Engineering an antibody Fv against an EthD domain-containing protein

The target was an EthD domain-containing protein from Actinomycetes, and the sequence used may represent a single domain. Its site consisted mainly of a helical stretch mixing hydrophobic and polar side chains, bordered by strand and loop residues.

Target sequence: MSEPNSAKPGVFLVRAEVRDDLRDDFDHWYETDHLPLVIKTLGATSGRRYWSVTNPGVHFAEYEFDDLDSLVEVVGSPRLQPLLDEFDSRWPDGVVRTREILEAAGAGR

Starting antibody Fv: VH: QVQLQESGPGLVAPSQSLSITCTVSGFSLTKYDVNWVRQPPGKGLEWLGMIDTDGLAAYNSALKSRLSISKDNSKSQVFLKMNSLHTDDTARYYCARQRKRLFDYWGQGTTLTVSS VL: DIVLTQSPASLSASVGETVTITCRASGNISKYFAWYQQKQGKSPQLLVYSASNLADGVPSRFSGSGSGTQYSLKINSLQPEDFGSYYCQHSLMMPPTFGGGTKLEIK

Structure prediction before any mutation:
């Protein structure tokens, strides 16, 4: 009997290089506006933010999904587009980002 | 039998608008997304945008200010509109059905030439 | 956006030869990777999906392979109808993107 798709966890990871003069505004905006919006719009289980210690000005946002297939479905759909547009409209220069979809590969302990 | 067919104006002057219709048969627009792709002469494929089963559209970010995609489910038609045409918009324009993220059926394409 | 770097850009080969076309992705896309074939003067057609599965009606002389960021399309014993252009594509996340294409020409 074939089971439906695996319930493997997934992570949507967004890395942003933020110009130094924009950092405080970016930090505030991400916390108060963007993080909650992405979680709600994409249906993430949770979201977390990080500033890199080793690469100053680098920000990571990490959105967790219980099911990788649900993550892939939503980021490959038109629902992602308004989030991309809102980001690019707010930060027309001074911020460069990349995105990744991660599949759970294992855990320690 | 799944088919898609594009129809458009062929030749358009710069600064004018383009409207291309994709007429589909053999499947319902309520069950399948449709994508638009163009190909300039002698060049590769460029994704323009899509419309999903619920009528929500997404666009190539470089072109989105000039693009509009809509559909009429009852007429089995998807529409591509592009404003403010440039000569480098000259290309063959395709619509393609999407199933499970794959463009499994393509139309024959229609050629748009933008020339003064 | 995930960038697909396809090589070679063009390739000359004779009927009966075996050729390999490669596509490198800027991120892991394995399940959401496809190859399309475009014969001269025709629209593109789905050739391989999920990196290695042949679309319906595709001859077994085609095979796709790869995972992660590296993918290949192999064509064994080329036939006259195989000449044309080949495009890799990802559809993992919006927007889907295509590789630059490989034009396969008769030698």
């Amino acid at each position: 009997m074939s089971e439906p798709n695996s319930a493997k966890p997934g992570v949507f990871l967004v890395r942003a290089e933020v110009r130094d003069d924009l950092r405080d505004d970016f930090d505030h905006w991400y916390e108060t506006d963007h993080l909650p919006l992405v979680i709600k719009t994409l249906g993430a289980t949770s979201g977390r933010r990080y500033w890199s210690v080793t690469n100053p000005g680098v920000h990571f946002a990490e959105y967790e999904f219980d099911d990788l297939d649900s993550l892939v479905e939503v980021v490959g759909s038109p629902r992602l587009q308004p989030l991309l547009d809102e980001f690019d409209s707010r930060w027309p220069d001074g911020v460069v980002r990349t995105r990744e979809i991660l599949e759970a590969a294992g855990a320690g302990r | 039998q799944v088919q898609l067919q594009e129809s458009g104006p062929g030749l358009v002057a710069p600064s004018q608008s383009l409207s291309i219709t994709c007429t589909v048969s053999g499947f319902s627009l309520t069950k399948y997304d449709v994508n638009w792709v163009r190909q300039p002469p002698g060049k590769g494929l460029e994704w323009l945008g899509m419309i999903d089963t619920d009528g929500l559209a997404a666009y190539n970010s470089a072109l989105k200010s000039r693009l509009s995609i809509s559909k009429d489910n009852s007429k089995s038609q998807v529409f591509l509109k592009m404003n403010s045409l440039h000569t480098d918009d000259t290309a063959r324009y395709y619509c393609a059905r999407q199933r499970k993220r794959l463009f499994d059926y393509w139309g024959q394409g229609t050629t748009l030439t933008v020339s003064s | 956006d995930i960038v697909l770097t396809q090589s070679p850009a063009s390739l000359s080969a004779s009927v009966g030869e075996t050729v390999t076309i490669t596509c490198r992705a800027s991120g892991n896309i394995s399940k959401y990777f496809a190859w399309y074939q475009q014969k001269q003067g025709k629209s593109p057609q789905l050739l391989v999906y999920s990196a290695s599965n042949l679309a319906d009606g595709v001859p077994s002389r085609f095979s796709g392979s790869g995972s992660g960021t590296q993918y290949s399309l192999k064509i064994n014993s080329l036939q006259p109808e195989d000449f044309g252009s080949y495009y890799c594509q990802h559809s993992l996340m919006m927007p889907p993107t295509f590789g630059g294409g490989t034009k396969l020409e008769i030698k």

All structures and binding outcomes described here were computed, not measured. Numbering is sequential along each chain and follows no antibody scheme. Mutations were always in the antibody, and other residues given without a chain name belong to the target. Each variant was built from and compared with the best design so far, called the reference.

The first variant combined heavy-chain A57Y with light-chain K31Y and M93N. The alanine grazed P78, the lysine had no stable partner, and the methionine, in CDR-L3, lay against V75, R99 and I101. The variant was predicted to underperform the reference. It could not be placed reliably on the target, though exchanging methionine for a short polar side chain may have cost hydrophobic packing.

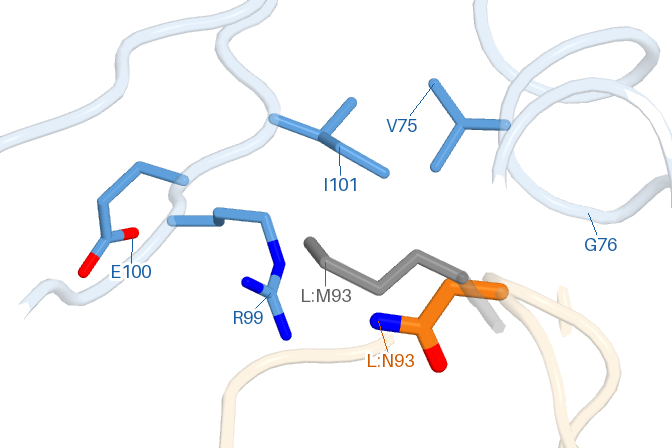
Light-chain M93N near V75, R99 and I101, with the old side chain gray, the new one orange and target residues blue. The close-ups each come from a single predicted structure, whose polar contacts are dashed; only those that persist from model to model count as bonds in the text.

Heavy-chain A58I and Y59F were next joined with light-chain M94K. In CDR-H2, the alanine touched P78 and Q81, and the tyrosine skimmed Q81. The methionine contacted S77 and L80 and shared a backbone hydrogen bond with V75. The set was a large predicted loss for binding. No dependable structure emerged, but a charge beside hydrophobic L80 was one plausible cause.

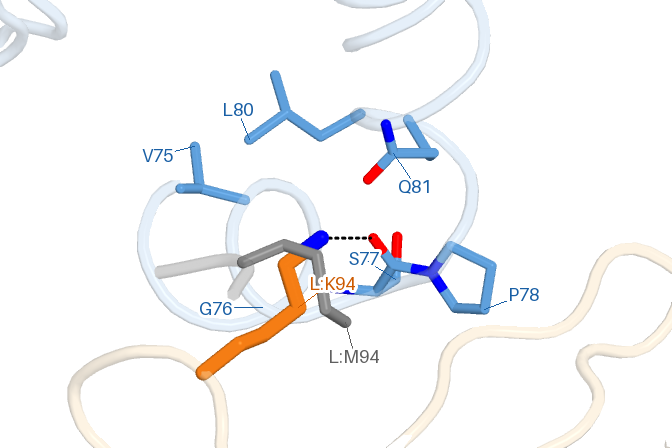
Light-chain M94K near V75, S77 and L80.

The light-chain mutations Y32F, L92I and M94I altered side chains resting on V72, on I101, and on S77 and L80, respectively. The binder bearing them was modelled to engage the target more tightly than the reference, and replaced it. The phenylalanine reached L68 as well as V72, and light-chain I92 retained I101. Light-chain I94 kept the methionine's contacts and added G76 and Q81. Broader packing probably helped, although no single mutation could be credited.

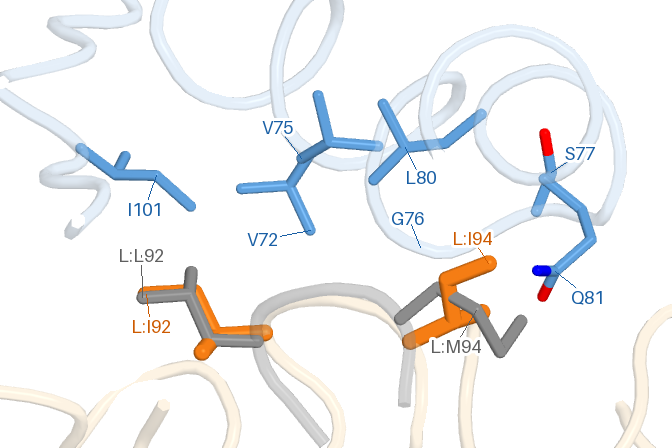
Light-chain M94I and L92I near V75, G76, L80, Q81 and I101.

Heavy-chain L56D and A58L came with light-chain F32W. The leucine had touched P78 and R79, the alanine P78 and Q81, and the phenylalanine L68 and V72. The computed consequence was improved binding, and all three were carried forward. Heavy-chain L58 spanned G76, S77, P78 and Q81, while neighbouring heavy-chain Y59 gained packing and a backbone hydrogen bond with Q81. The aspartate kept only P78, and the tryptophan covered L68 and V72. The closer fit of CDR-H2 may have outweighed losses elsewhere, including the hydrogen bond from light-chain I94 to V75.

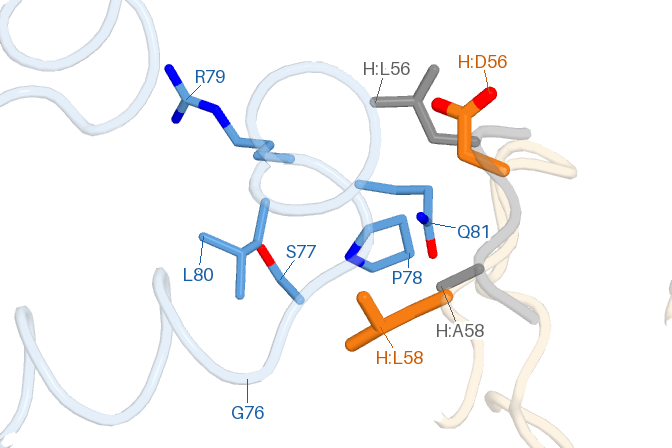
Heavy-chain A58L and L56D beside the target segment from G76 to Q81.

Light-chain K31W replaced a CDR-L1 lysine that by now formed a salt bridge with D69. The predictions pointed to a large loss in affinity. The tryptophan lay against P4 instead, and this nonpolar contact apparently could not make up for the charge pair.

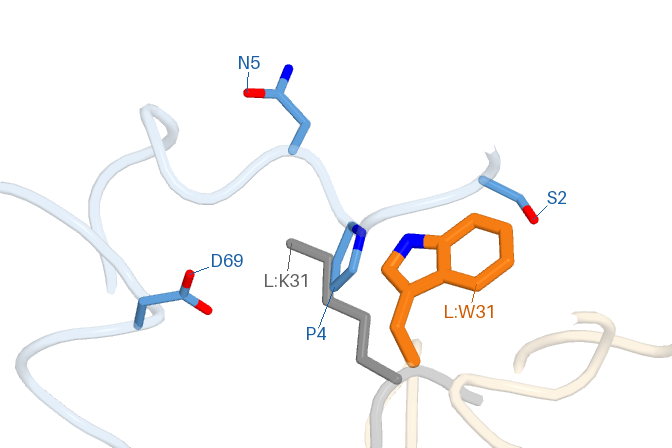
Light-chain K31W near P4 and D69.

Heavy-chain D52Y and L58F were combined with light-chain I92G. The aspartate had touched P78, the leucine G76 through P78 and Q81, and the isoleucine V72. This variant's predicted engagement faded sharply. Its placement was uncertain, so crowding around P78 by the aromatic rings and loss of packing at V72 remained only possible explanations.

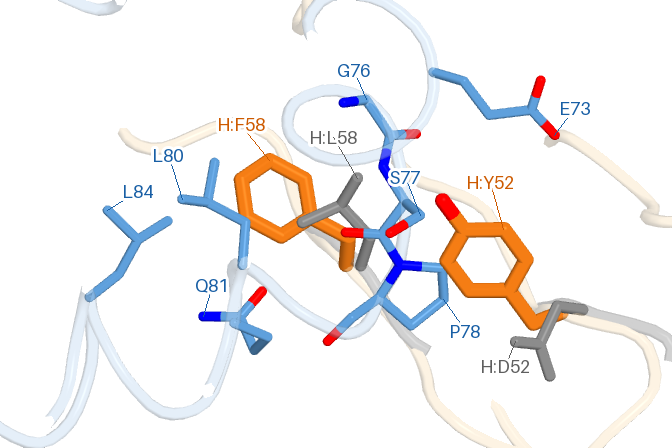
Heavy-chain L58F and D52Y near G76, P78 and Q81, with the variant laid onto the earlier design's pose.

Light-chain I92W alone enlarged the side chain resting on V72. In the calculations, this binder fell far short of the reference. The tryptophan kept V72 and reached I101, but light-chain W32 lost L68 and heavy-chain L58 lost G76. The bulky ring seemed to gain its local contact by disturbing the fit elsewhere.

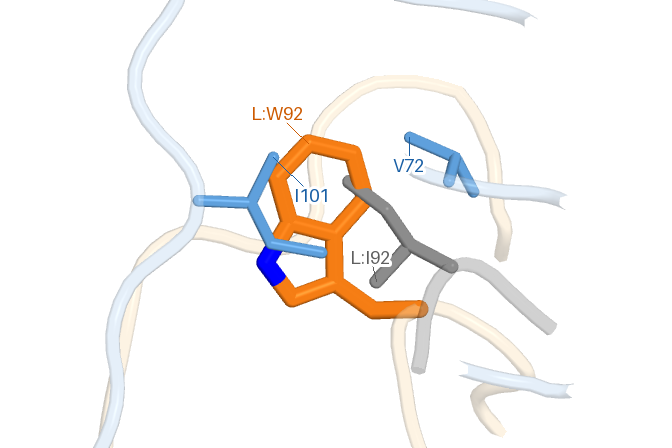
Light-chain I92W near V72 and I101.

Heavy-chain D52M with light-chain K31R and I92R changed residues that contacted P78, D69 and V72, respectively. Together they were a large computed loss for binding. The modelling settled on no clear arrangement. Arginine could in principle still pair with D69, but its charge would be a poor match for nonpolar V72.

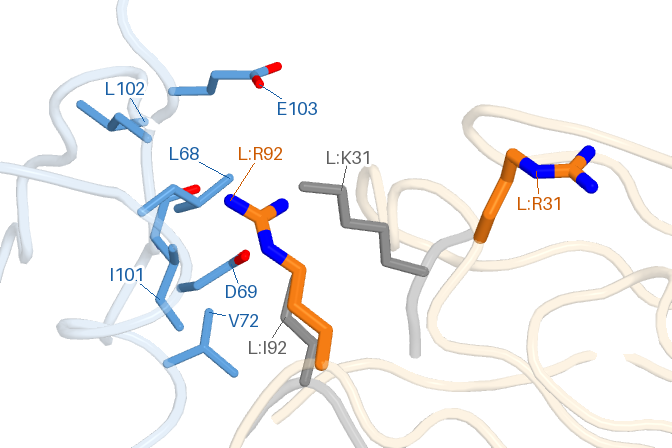
Light-chain I92R and K31R near D69, V72 and I101, with the variant laid onto the earlier design's pose.

Heavy-chain L58S exchanged the leucine covering G76, S77, P78 and Q81 for a small polar residue. The resulting binder was expected to hold the target much less tightly than the reference. Serine reached only P78 and Q81, and heavy-chain Y59 lost its packing against Q81. New light-chain contacts did not compensate, which suggested that the leucine's hydrophobic reach mattered in its own right.

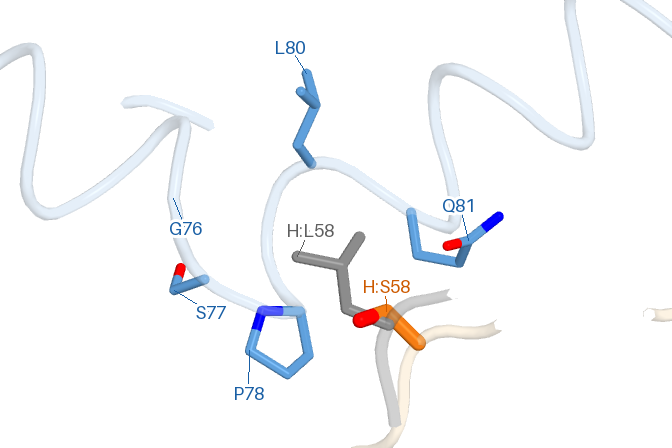
Heavy-chain L58S near G76, S77, P78 and Q81.

Heavy-chain D56G and L58F accompanied light-chain I92V. The aspartate had touched P78, the leucine the surface around that proline, and the isoleucine V72. The predicted consequence was much worse binding. Glycine scarcely reached P78, while valine retained V72. The phenylalanine gave up G76 and S77 and extended to L84, so a larger hydrophobic group did not appear to reproduce leucine's fit.

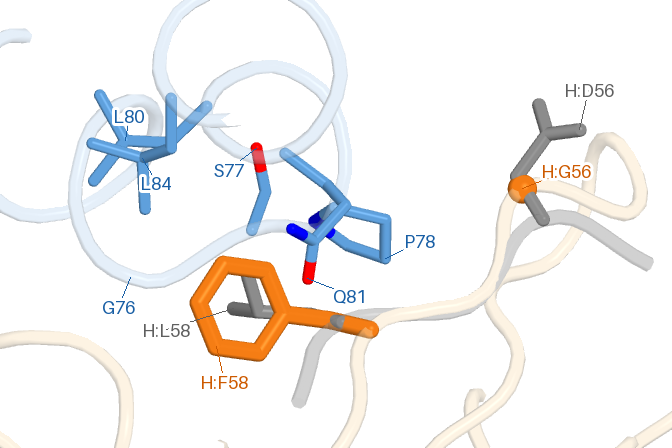
Heavy-chain L58F and D56G near G76, S77, P78, Q81 and L84.

Heavy-chain Y59S and R101W were tested with light-chain I92L. The tyrosine had engaged Q81, the CDR-H3 arginine lay against G76, and the isoleucine met V72. The modelling indicated a steep fall in affinity. It gave no trustworthy complex, so contacts could not explain the result.

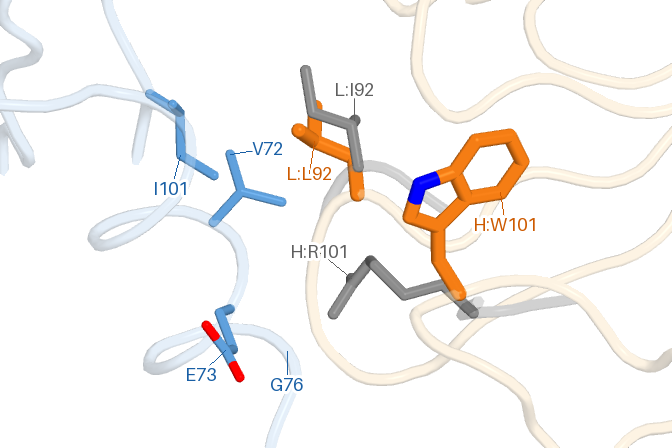
Light-chain I92L and heavy-chain R101W near V72, E73, G76 and I101.

Light-chain S91N changed a CDR-L3 serine that only brushed V72. Predicted engagement intensified, and this variant became the reference. The asparagine also only brushed V72, leaving the gain unexplained by direct contact. An effect on loop shape was possible.

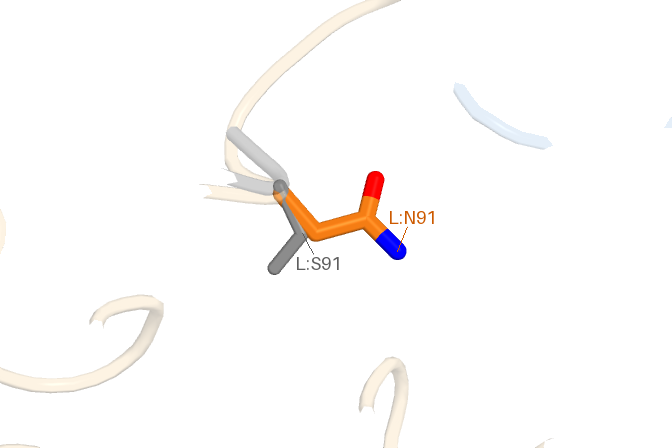
Light-chain S91N, with no target residue close enough to be drawn.

The heavy-chain mutations D56L, A57D and R101N followed. The aspartate touched P78, the alanine grazed P78 and Q81, and the arginine now lay against V72 and formed a salt bridge with E73. The variant was predicted to perform far below the reference. The leucine kept P78 and the new aspartate remained peripheral, but the asparagine found no lasting partner. Loss of the salt bridge probably contributed, as may a loosening of CDR-H2 from G76, S77 and Q81.

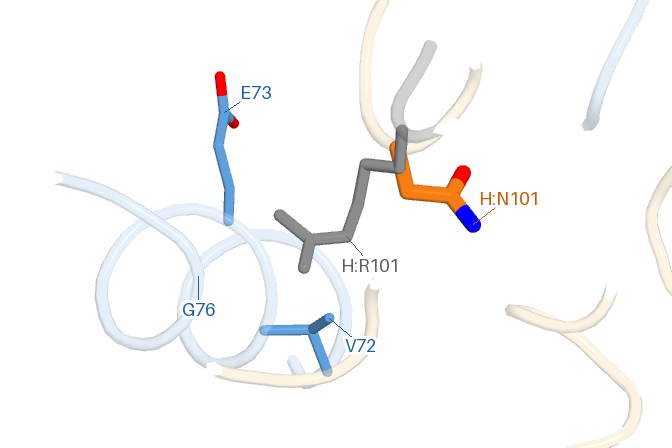
Heavy-chain R101N near V72, E73 and G76.

Heavy-chain L58V and Y59F with light-chain I92T altered the contacts around P78, at Q81 and at V72, respectively. The combination was a large predicted loss for binding. Valine missed G76 and S77, threonine left V72, and phenylalanine preserved the backbone hydrogen bond to Q81. The antibody shifted and lost its salt bridge to E73, perhaps because the smaller side chains no longer held it in position.

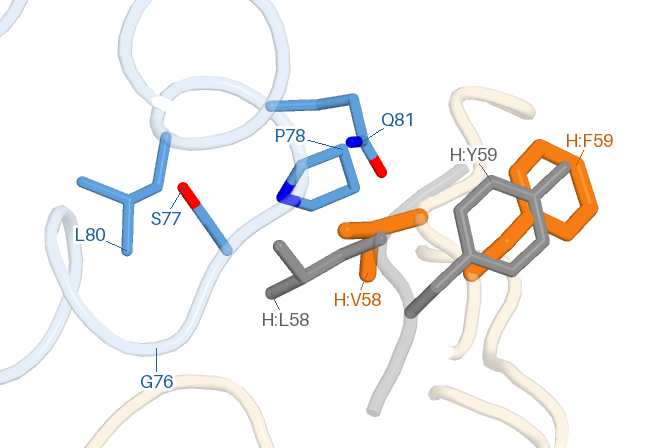
Heavy-chain L58V and Y59F near G76, S77, P78 and Q81.

Heavy-chain D52V, Y59T and R101N replaced the partners of P78, of Q81, and of V72 and E73. The binder bearing them was modelled to engage far less tightly than the reference. Its contacts could not be assigned reliably, although a neutral asparagine could not have kept the salt bridge to E73.

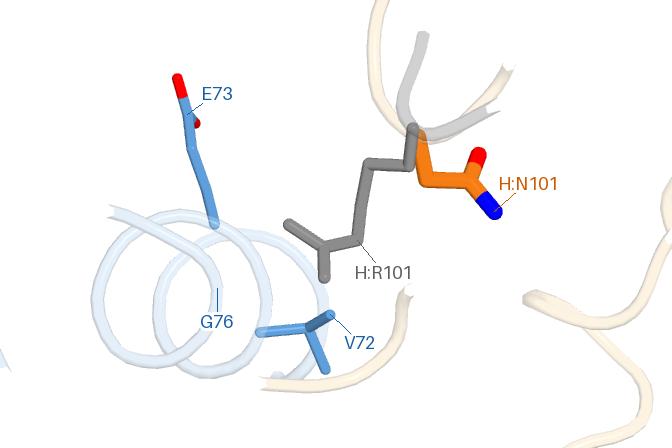
Heavy-chain R101N beside V72, E73 and G76.

Heavy-chain D56R and L58F were paired with light-chain K31I. The aspartate and leucine had both met P78, and the lysine had paired with D69. Computed binding worsened greatly. The arginine sat close to the like charge of R79, phenylalanine again reached L84 at the expense of G76 and S77, and isoleucine merely grazed E3. Repulsion and the loss of salt bridges to both D69 and E73 may all have contributed.

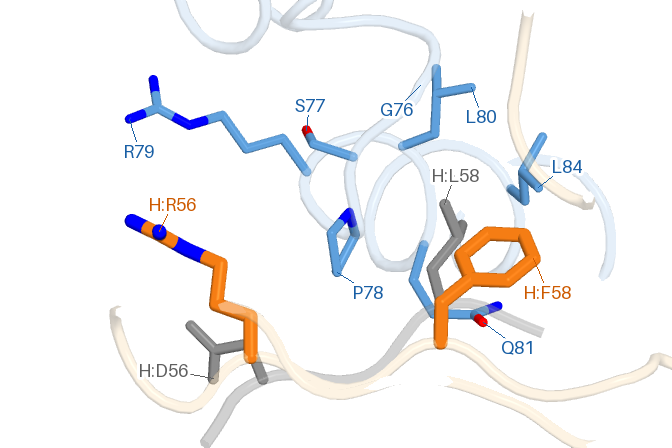
Heavy-chain L58F and D56R near P78, R79, Q81 and L84.

Heavy-chain D52R, D56S and A57I replaced both aspartates beside P78 and an alanine at the edge of the interface. The predictions suggested a large loss in affinity. No reliable binding geometry was found, but a bulkier, more positive CDR-H2 may have been ill suited to the surface around P78 and R79.

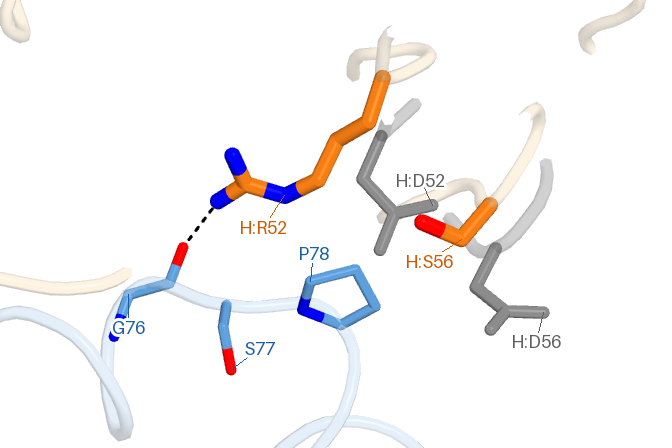
Heavy-chain D52R and D56S near G76, S77 and P78.

Heavy-chain L58A with light-chain W32Y and N91S restored starting residues. The leucine had covered G76 through P78 and Q81, the tryptophan lay on L68 and V72, and the asparagine skimmed V72. Predicted engagement faded markedly. The antibody shifted, alanine reached only P78 and Q81, and serine made no stable contact. Tyrosine kept V72 and hydrogen-bonded to D69 but lost L68. The new contacts apparently did not repay the lost packing and the reversal at light-chain position 91.

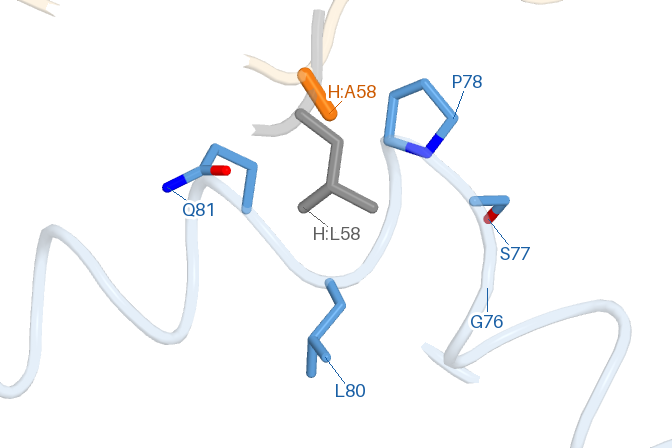
Heavy-chain L58A near G76, S77, P78 and Q81.

The best design overall was therefore the reference established by light-chain S91N. It also carried heavy-chain L56D and A58L and light-chain Y32W, L92I and M94I. It was predicted to bind far better than the starting antibody, through a confidently modelled interface.

Final sequence: VH: QVQLQESGPGLVAPSQSLSITCTVSGFSLTKYDVNWVRQPPGKGLEWLGMIDTDGDALYNSALKSRLSISKDNSKSQVFLKMNSLHTDDTARYYCARQRKRLFDYWGQGTTLTVSS VL: DIVLTQSPASLSASVGETVTITCRASGNISKWFAWYQQKQGKSPQLLVYSASNLADGVPSRFSGSGSGTQYSLKINSLQPEDFGSYYCQHNIMIPPTFGGGTKLEIK

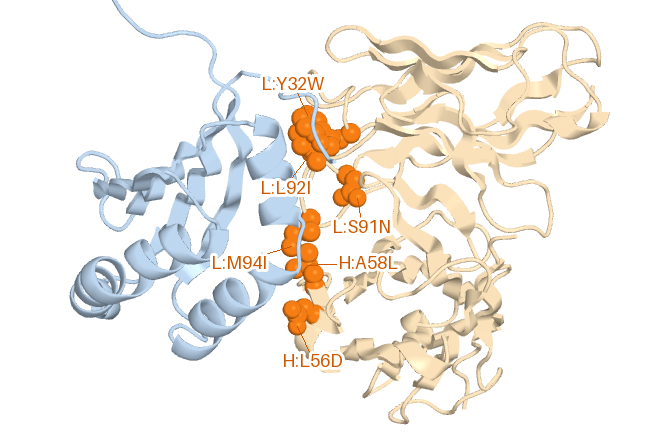
The whole final complex, with the target pale blue, the binder pale orange and side chains that differ from the start as orange spheres.

For this target, the predictions favored closely fitted hydrophobic packing flanked by complementary charges. Single mutations gave the clearest support to leucine at heavy-chain position 58 across G76, S77, P78 and Q81, lysine at light-chain 31 opposite D69, isoleucine at light-chain 92 on V72, and, for unclear reasons, asparagine at light-chain 91. Combined mutations gave less direct support to heavy-chain R101 beside E73, heavy-chain Y59 at Q81, and heavy-chain D52 and D56 around P78. The same held for light-chain W32 over L68 and V72, light-chain M93 against R99 and I101, and light-chain I94 on L80. The predictions argued against giving up the salt bridges to D69 and E73, putting positive charge near R79 or on the hydrophobic patches, and placing either smaller or aromatic side chains at heavy-chain 58 and light-chain 92.